The target is a response regulatory domain-containing protein from Nitrospirota.

Target sequence: MSPVTNGKGAVLLIVEDDREMRSLLCDEFCGMGYQLREARDGDEAFLSVLQSVPDAILTDLRMPAGGDDYVSRLRTVAPQCPIVVMTAFGDARLKAQVLKAGANAYFDKPVHIAELKNCVQQLLNHGPGAEGR

Starting binder, a nanobody numbered sequentially along its chain: EVQLQESGGGLVQAGGSLRLSCAASGRTISDYTTGWFRQAPGKEREFVAEIHSRTGYTYYADSVKGRFTISRDNAKNTVYLQMNSLKPEDTAVYYCAAVNLALDGKLYWGQGTQVTVSS

Every structure and every effect on binding described here comes from computational prediction, not from measurement.

## Design 1

Q: Sort the binder swaps Tyr57Met and Gly105Gln, taken together, into one of three bins: stronger binder, weaker binder, or no change.

A: Weaker binder, by prediction. In CDR2, the binder's Tyr57 lies against target Arg62, Met63 and Pro64 and hydrogen-bonds to the Met63 backbone. Its Gly105, in CDR3, only grazes target Pro110 and Val111. The variant cannot be placed reliably, so blaming the lost ring is an inference. The starting nanobody remains the template, the best design so far and the base for new swaps.

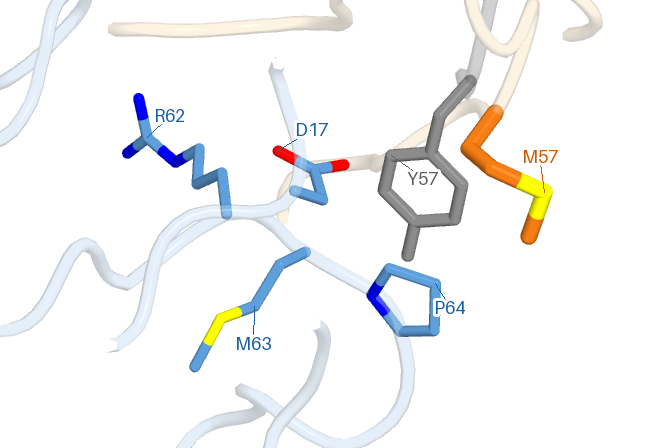
Tyr57Met is shown with the old side chain in gray, the new one in orange, and target Asp17, Arg62, Met63 and Pro64 in blue. These views use one predicted model apiece and draw its polar contacts as dashes; the description keeps to bonds found in a majority of the models.

## Design 2

Q: What's the binding outcome of Thr33Phe with Lys106Val?

A: A predicted reduction. The binder's Thr33, in CDR1, rests on target Ala88 and Phe89, while its Lys106, in CDR3, hardly reaches target Pro110. A phenyl ring may crowd the space that threonine fills, but there is no dependable pose to confirm this.

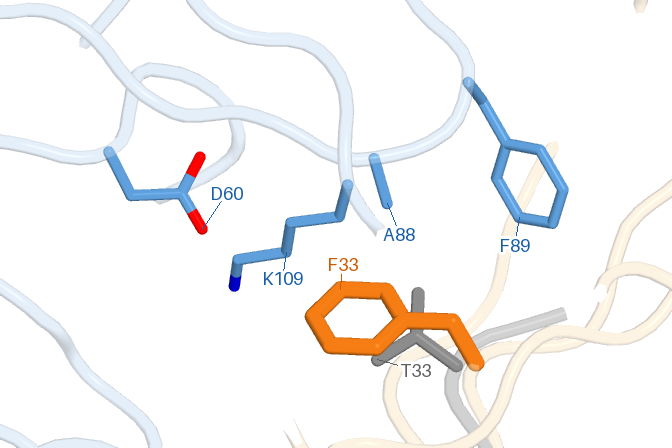
Thr33Phe is shown with target Asp60, Ala88, Phe89 and Lys109.

## Design 3

Q: Would Tyr57Phe with Gly105Tyr make the binder better?

A: Probably not; predicted binding looks unchanged. The binder's Phe57 keeps the packing against target Arg62, Met63 and Pro64 but, lacking a hydroxyl, loses the hydrogen bond. Its Tyr105 meets target Val111 and His112 and hydrogen-bonds to the Val111 backbone, while its Thr33 and Val99 leave target Ala88. Gains and losses may cancel, and the template stays.

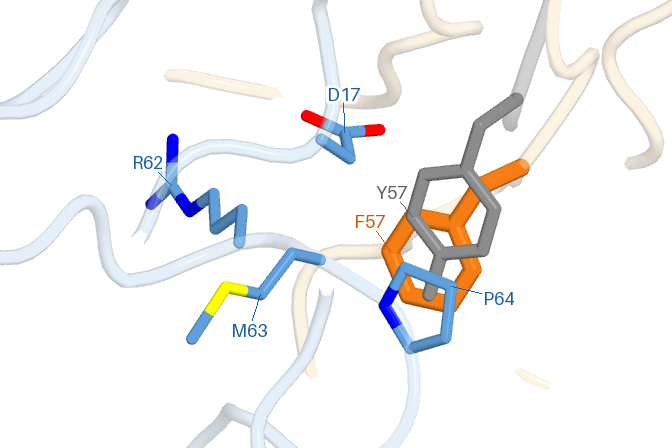
Tyr57Phe is shown with target Asp17, Arg62, Met63 and Pro64.

## Design 4

Q: Which bin fits His52Asn with Tyr57Met: stronger binder, weaker binder, or no change?

A: Weaker binder, as modelled. The binder's His52, in CDR2, hydrogen-bonds to target Asp17 and the Arg62 backbone. The shorter asparagine may not reach both, and the ring at binder position 57 disappears too. No convincing pose emerges, and the two effects cannot be separated.

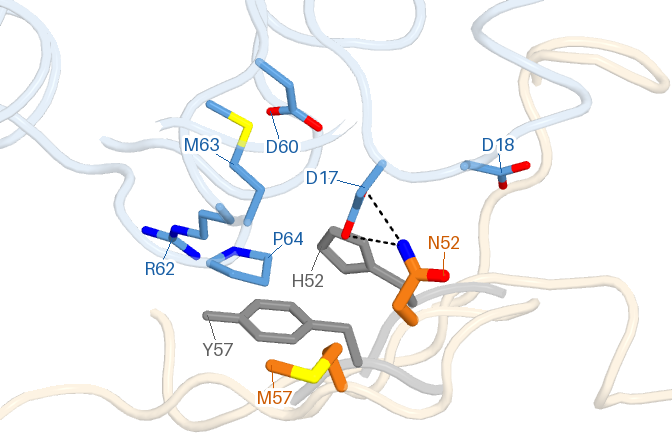
His52Asn and Tyr57Met are shown with target Asp17, Asp18, Asp60, Arg62, Met63 and Pro64.

## Design 5

Q: What happens to binding with Thr34Asn and Tyr57Arg?

A: A computed reduction. The binder's Thr34, in CDR1, only brushes target Phe89. Arginine at binder position 57 trades a packed ring for a positive charge, which target Arg62 might repel, though the new contacts are too uncertain to read.

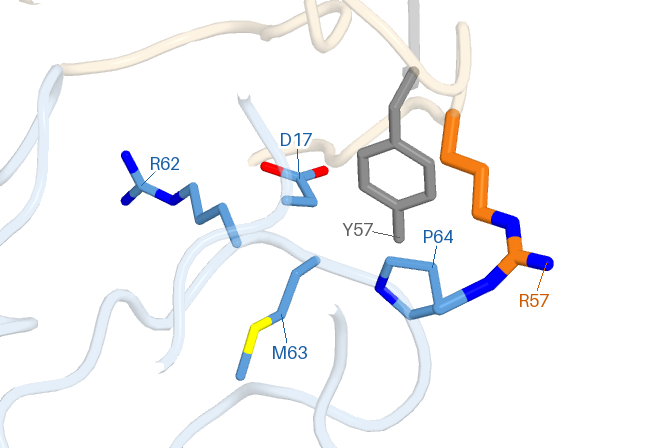
Tyr57Arg is shown with target Asp17, Arg62, Met63 and Pro64.

## Design 6

Q: Would Glu50Gln with Gly105Tyr improve the binder?

A: Probably not; the prediction looks worse. The binder's Glu50, in CDR2, touches target Phe89 and forms a salt bridge with target Arg62. Glutamine keeps the shape but drops the charge, and the variant finds no reliable placement. Since Gly105Tyr is tolerated in design 3, the lost salt bridge is the likelier cause.

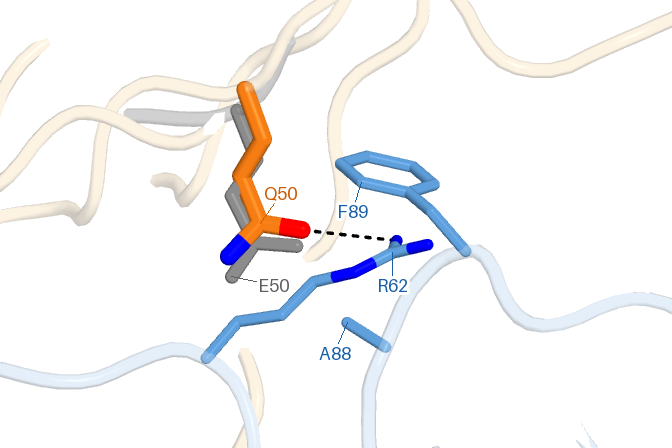
Glu50Gln is shown with target Arg62, Ala88 and Phe89.

## Design 7

Q: Stronger binder, weaker binder, or no change: where does Thr34Ser with Tyr57Leu belong?

A: Weaker binder, in the prediction. Binder position 34 has little contact to lose, whereas leucine at 57 lacks the flat face that tyrosine presents to target Arg62, Met63 and Pro64. Hydrophobicity alone may not suffice there, although the pose is unresolved.

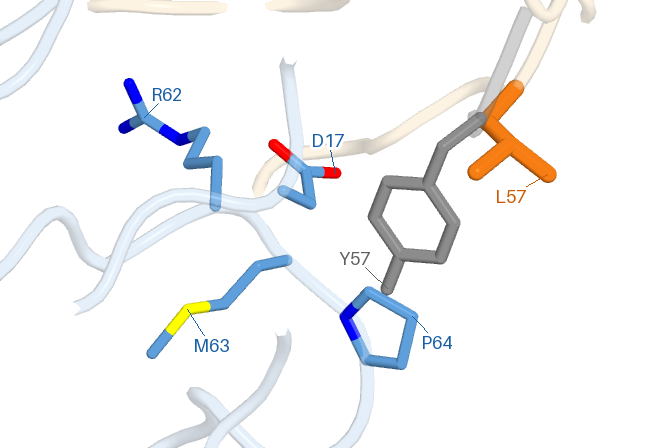
Tyr57Leu is shown with target Asp17, Arg62, Met63 and Pro64.

## Design 8

Q: What's the binding outcome of His52Lys with Ser53Lys?

A: A large predicted improvement. In the template, these CDR2 positions hydrogen-bond to target Asp17 and Asp18. Now the binder's Lys52 forms salt bridges with target Asp17 and Asp60 and keeps the bond to the Arg62 backbone, while its Lys53 pairs with target Asp18 and Glu20. Two flexible, positive side chains appear to suit this acidic patch.

Nearby, binder Tyr59 takes over from Tyr57 in bonding to the target's Met63 backbone, and binder Thr55 loses its hydrogen bond to target Asp17. Both lysines enter the template.

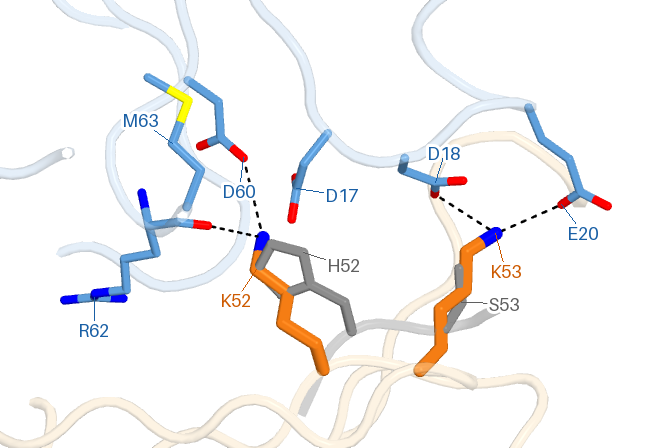
His52Lys and Ser53Lys are shown with target Asp17, Asp18, Glu20, Asp60, Arg62 and Met63.

## Design 9

Q: Would Glu50Trp with Leu107Glu make the binder better?

A: Probably not; it is predicted to be far worse. Tryptophan cannot keep the salt bridge to target Arg62, and glutamate puts a charge where the binder's Leu107, in CDR3, covers target Phe89. Either mismatch could explain why no credible complex results.

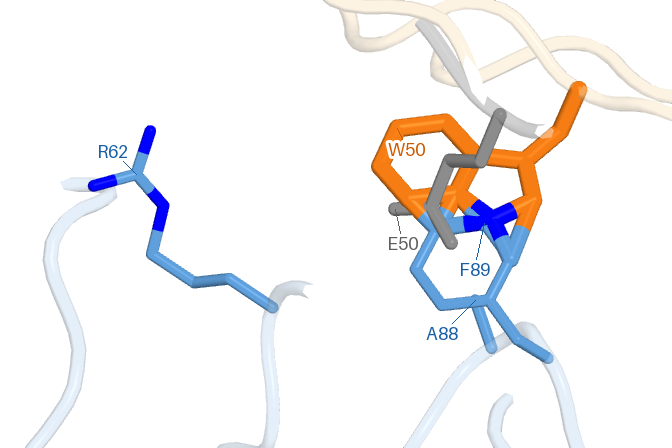
Glu50Trp is shown with target Arg62, Ala88 and Phe89.

## Design 10

Q: Sort Lys52Asn with Tyr59Gly into a bin: stronger binder, weaker binder, or no change.

A: A much weaker binder is expected. Asparagine lacks the charge that pairs with target Asp17 and Asp60, and glycine removes the CDR2 ring lying against target Arg62 and Met63. The binder plausibly loses two supports at once, and its placement becomes uncertain.

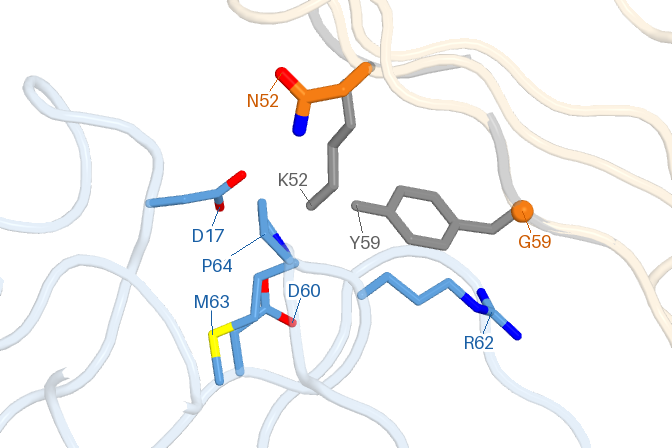
Lys52Asn and Tyr59Gly are laid onto the template's pose, with target Asp17, Asp60, Arg62, Met63 and Pro64.

## Design 11

Q: What do Lys52His and Ala102Gln do to binding?

A: A large modelled reduction. Histidine is mostly neutral, so it probably gives up the salt bridges to target Asp17 and Asp60. Glutamine adds bulk where the binder's Ala102, in CDR3, touches target Glu20. The starting nanobody docks with His52, yet this variant has no trustworthy pose, so histidine may not be the whole explanation.

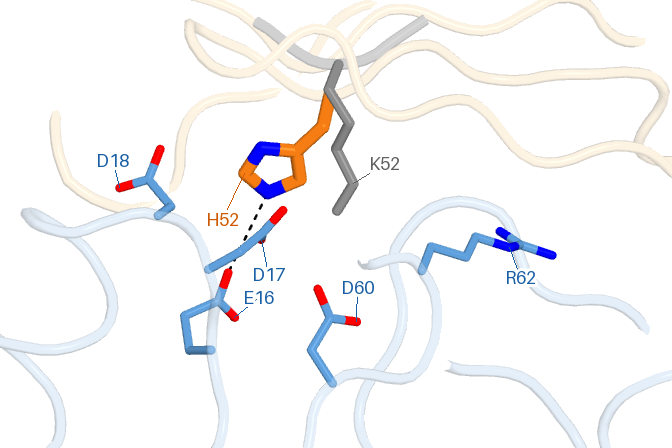
Lys52His is shown with target Glu16, Asp17, Asp18, Asp60 and Arg62.

## Design 12

Q: Would Ala98Ile with Leu107Phe give a better binder?

A: Probably not; computed binding looks worse. Binder position 98, in CDR3, only skims target Phe89 before and after. The binder's Phe107 keeps leucine's contact with Phe89 and adds target Ala88 and Lys109. These contacts do not explain the decline.

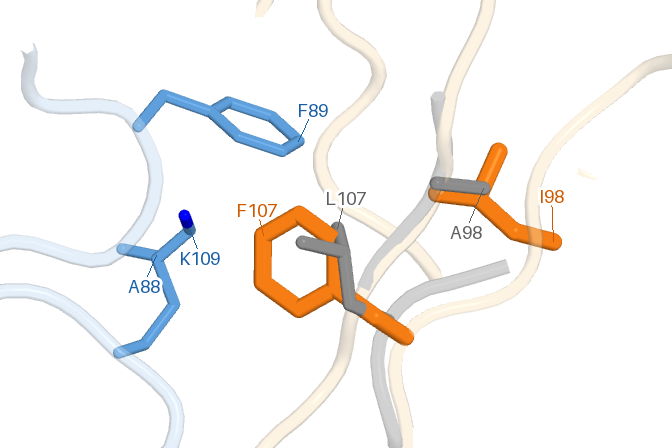
Leu107Phe and Ala98Ile are shown with target Ala88, Phe89 and Lys109.

## Design 13

Q: Which bin takes Val99Asp with Lys106Asn: stronger binder, weaker binder, or no change?

A: Stronger binder, by prediction. In CDR3, the binder's Asp99 retains valine's packing against target Ala88 and Phe89 and adds a salt bridge to target Lys109. Its Asn106 settles against target Pro110, where lysine has no lasting contact in the template.

The backbone of binder Ala102 also gains a hydrogen bond to target Lys109, and binder Leu103 reaches target Met21 and Leu25. A less positive loop may fit better around Lys109, but neither swap can claim sole credit. Both join the template.

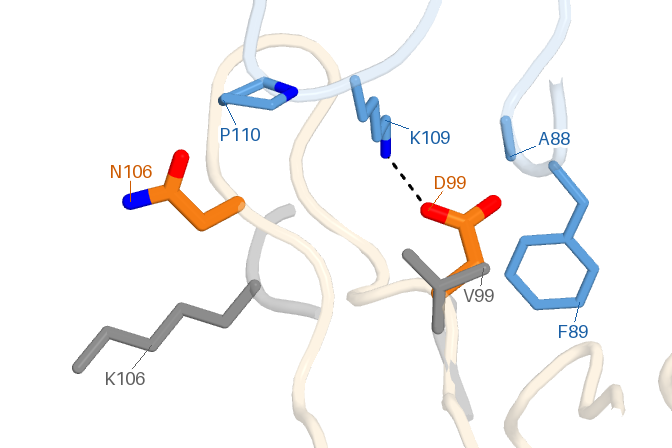
Val99Asp and Lys106Asn are shown with target Ala88, Phe89, Lys109 and Pro110.

## Design 14

Q: What's the binding outcome of Lys52Arg with Asn106Asp?

A: No meaningful shift is predicted. The binder's Arg52 keeps lysine's contacts and adds a salt bridge to target Glu16, while its Asp106 still meets target Pro110. Binder Leu103 gains target Met86 and Val111, but binder Ala97 leaves target Phe89. Either positive side chain seems to serve at 52, and the template is kept.

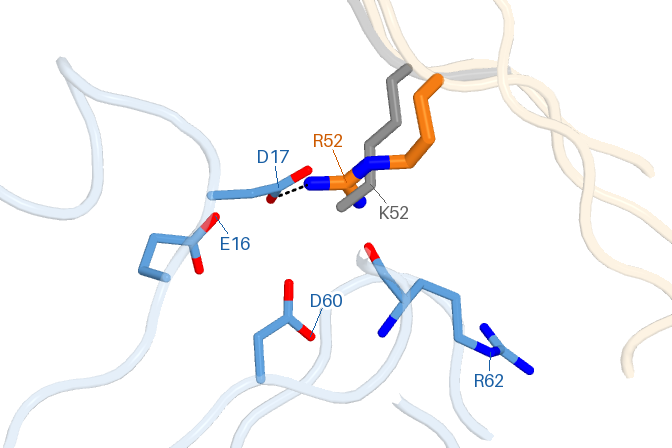
Lys52Arg is shown with target Glu16, Asp17, Asp60 and Arg62.

## Design 15

Q: Would Tyr57Trp with Ala97Trp make the binder better?

A: Probably not; it looks far worse as modelled. Binder position 57 still touches target Pro64, and position 97, in CDR3, now meets target Ala88 as well as Phe89. However, the nanobody shifts: its Thr33 and Glu50 come off Phe89 as its Arg45 moves on, and its Lys52 stops packing against target Arg62. The bulk at 97 may disrupt the fit around Phe89.

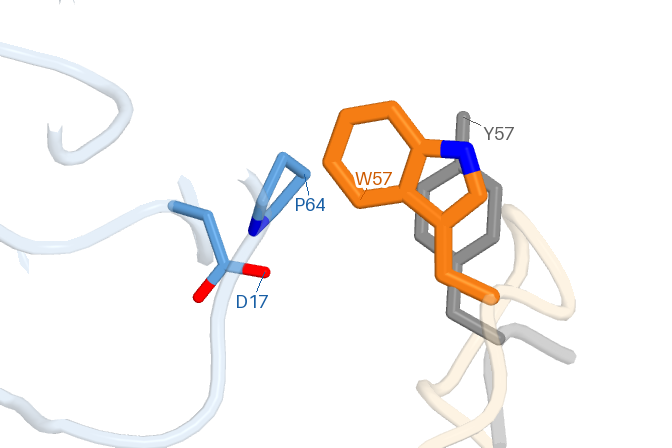
Tyr57Trp is shown with target Asp17 and Pro64.

## Design 16

Q: Sort Ala102Arg with Leu103Ile: stronger binder, weaker binder, or no change?

A: Stronger binder, as computed. In CDR3, the template's Leu103 contacts target Met21, Leu25 and Ile113. Isoleucine gives up Met21, keeps the other two and adds target Leu24, Glu28 and Met86, so its branching may better fit this largely hydrophobic, mostly helical surface.

The binder's Arg102 keeps alanine's backbone bond to target Lys109, and its share of the gain is unknown. Binder Asn100 replaces Asp99 in packing against Lys109, and binder Ala97 leaves target Phe89. Both swaps pass into the template.

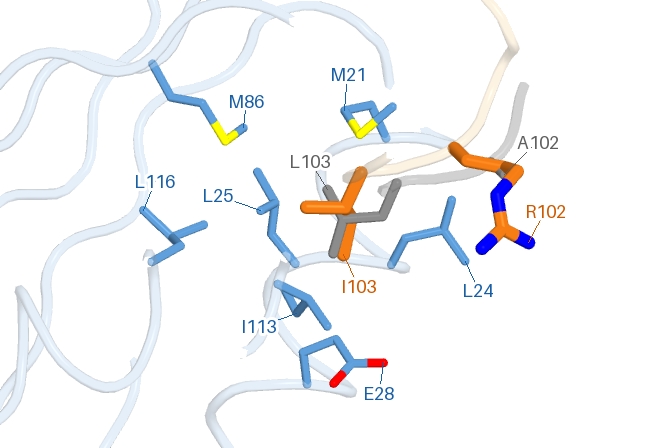
Leu103Ile and Ala102Arg are shown with target Met21, Leu24, Leu25, Glu28, Met86, Ile113 and Leu116.

## Design 17

Q: How does binding respond to Asp99Gly with Ile103Tyr?

A: With a large predicted reduction. The binder's Gly99 loses the salt bridge to target Lys109 and nearly all packing against target Ala88 and Phe89. Its Asn100 and Arg102 also lose their hydrogen bonds to Lys109, though its Leu101 backbone gains one.

Binder Tyr103 hydrogen-bonds to target Glu28 and, backbone to backbone, to target Val111, but trades target Leu24 and Leu25 for Met21. The new bonds apparently cannot offset these losses, and the template stands.

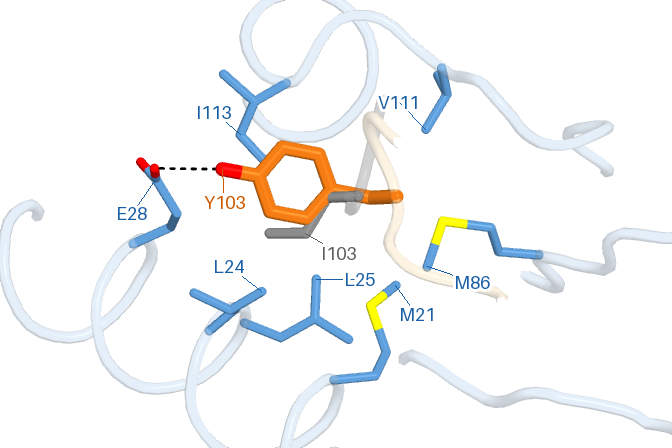
Ile103Tyr is shown with target Met21, Leu24, Leu25, Glu28, Met86, Val111 and Ile113.

## What this target wants

The best overall is design 16, carrying His52Lys, Ser53Lys, Val99Asp, Ala102Arg, Leu103Ile and Lys106Asn. Its predicted binding is far better than the starting nanobody's, and its interface is modelled with confidence.

Final sequence: EVQLQESGGGLVQAGGSLRLSCAASGRTISDYTTGWFRQAPGKEREFVAEIKKRTGYTYYADSVKGRFTISRDNAKNTVYLQMNSLKPEDTAVYYCAADNLRIDGNLYWGQGTQVTVSS

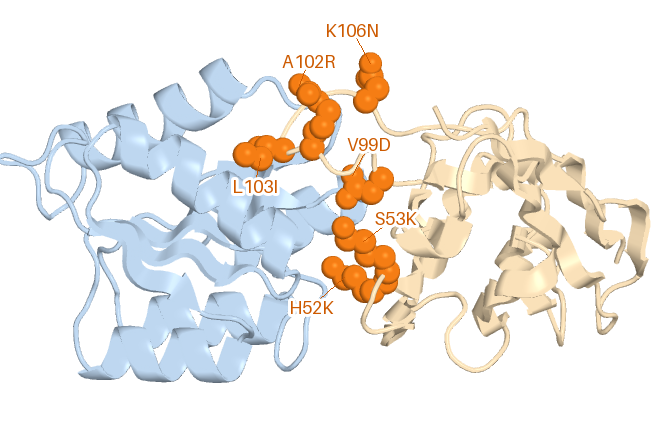
The whole final complex is shown with the target in pale blue, the binder in pale orange, and the side chains that differ from the start as orange spheres.

The predictions favor matching the target's charges patch by patch. Binder positions 52 and 53 do best with positive side chains facing the acidic cluster of target Asp17, Asp18, Glu20 and Asp60, alongside binder Arg54. Negative side chains suit binder positions 50 and 99, opposite target Arg62 and Lys109 respectively.

They also favor snug packing. Binder Thr33, Phe37, Phe47 and Leu107 surround target Phe89, binder Tyr59 lies along target Arg62 and Met63, and a branched aliphatic residue at binder position 103 covers target Leu24, Leu25, Met86 and Ile113. At binder position 57, only phenylalanine replaces tyrosine without a predicted loss.

Because the swaps come in pairs, advice on any single position is an inference. With that limit, the predictions argue against neutralizing binder positions 50, 52 or 99, removing the rings at 57 or 59, and adding bulk at 33, 97 or 107, or charge at 107, around the target's Phe89.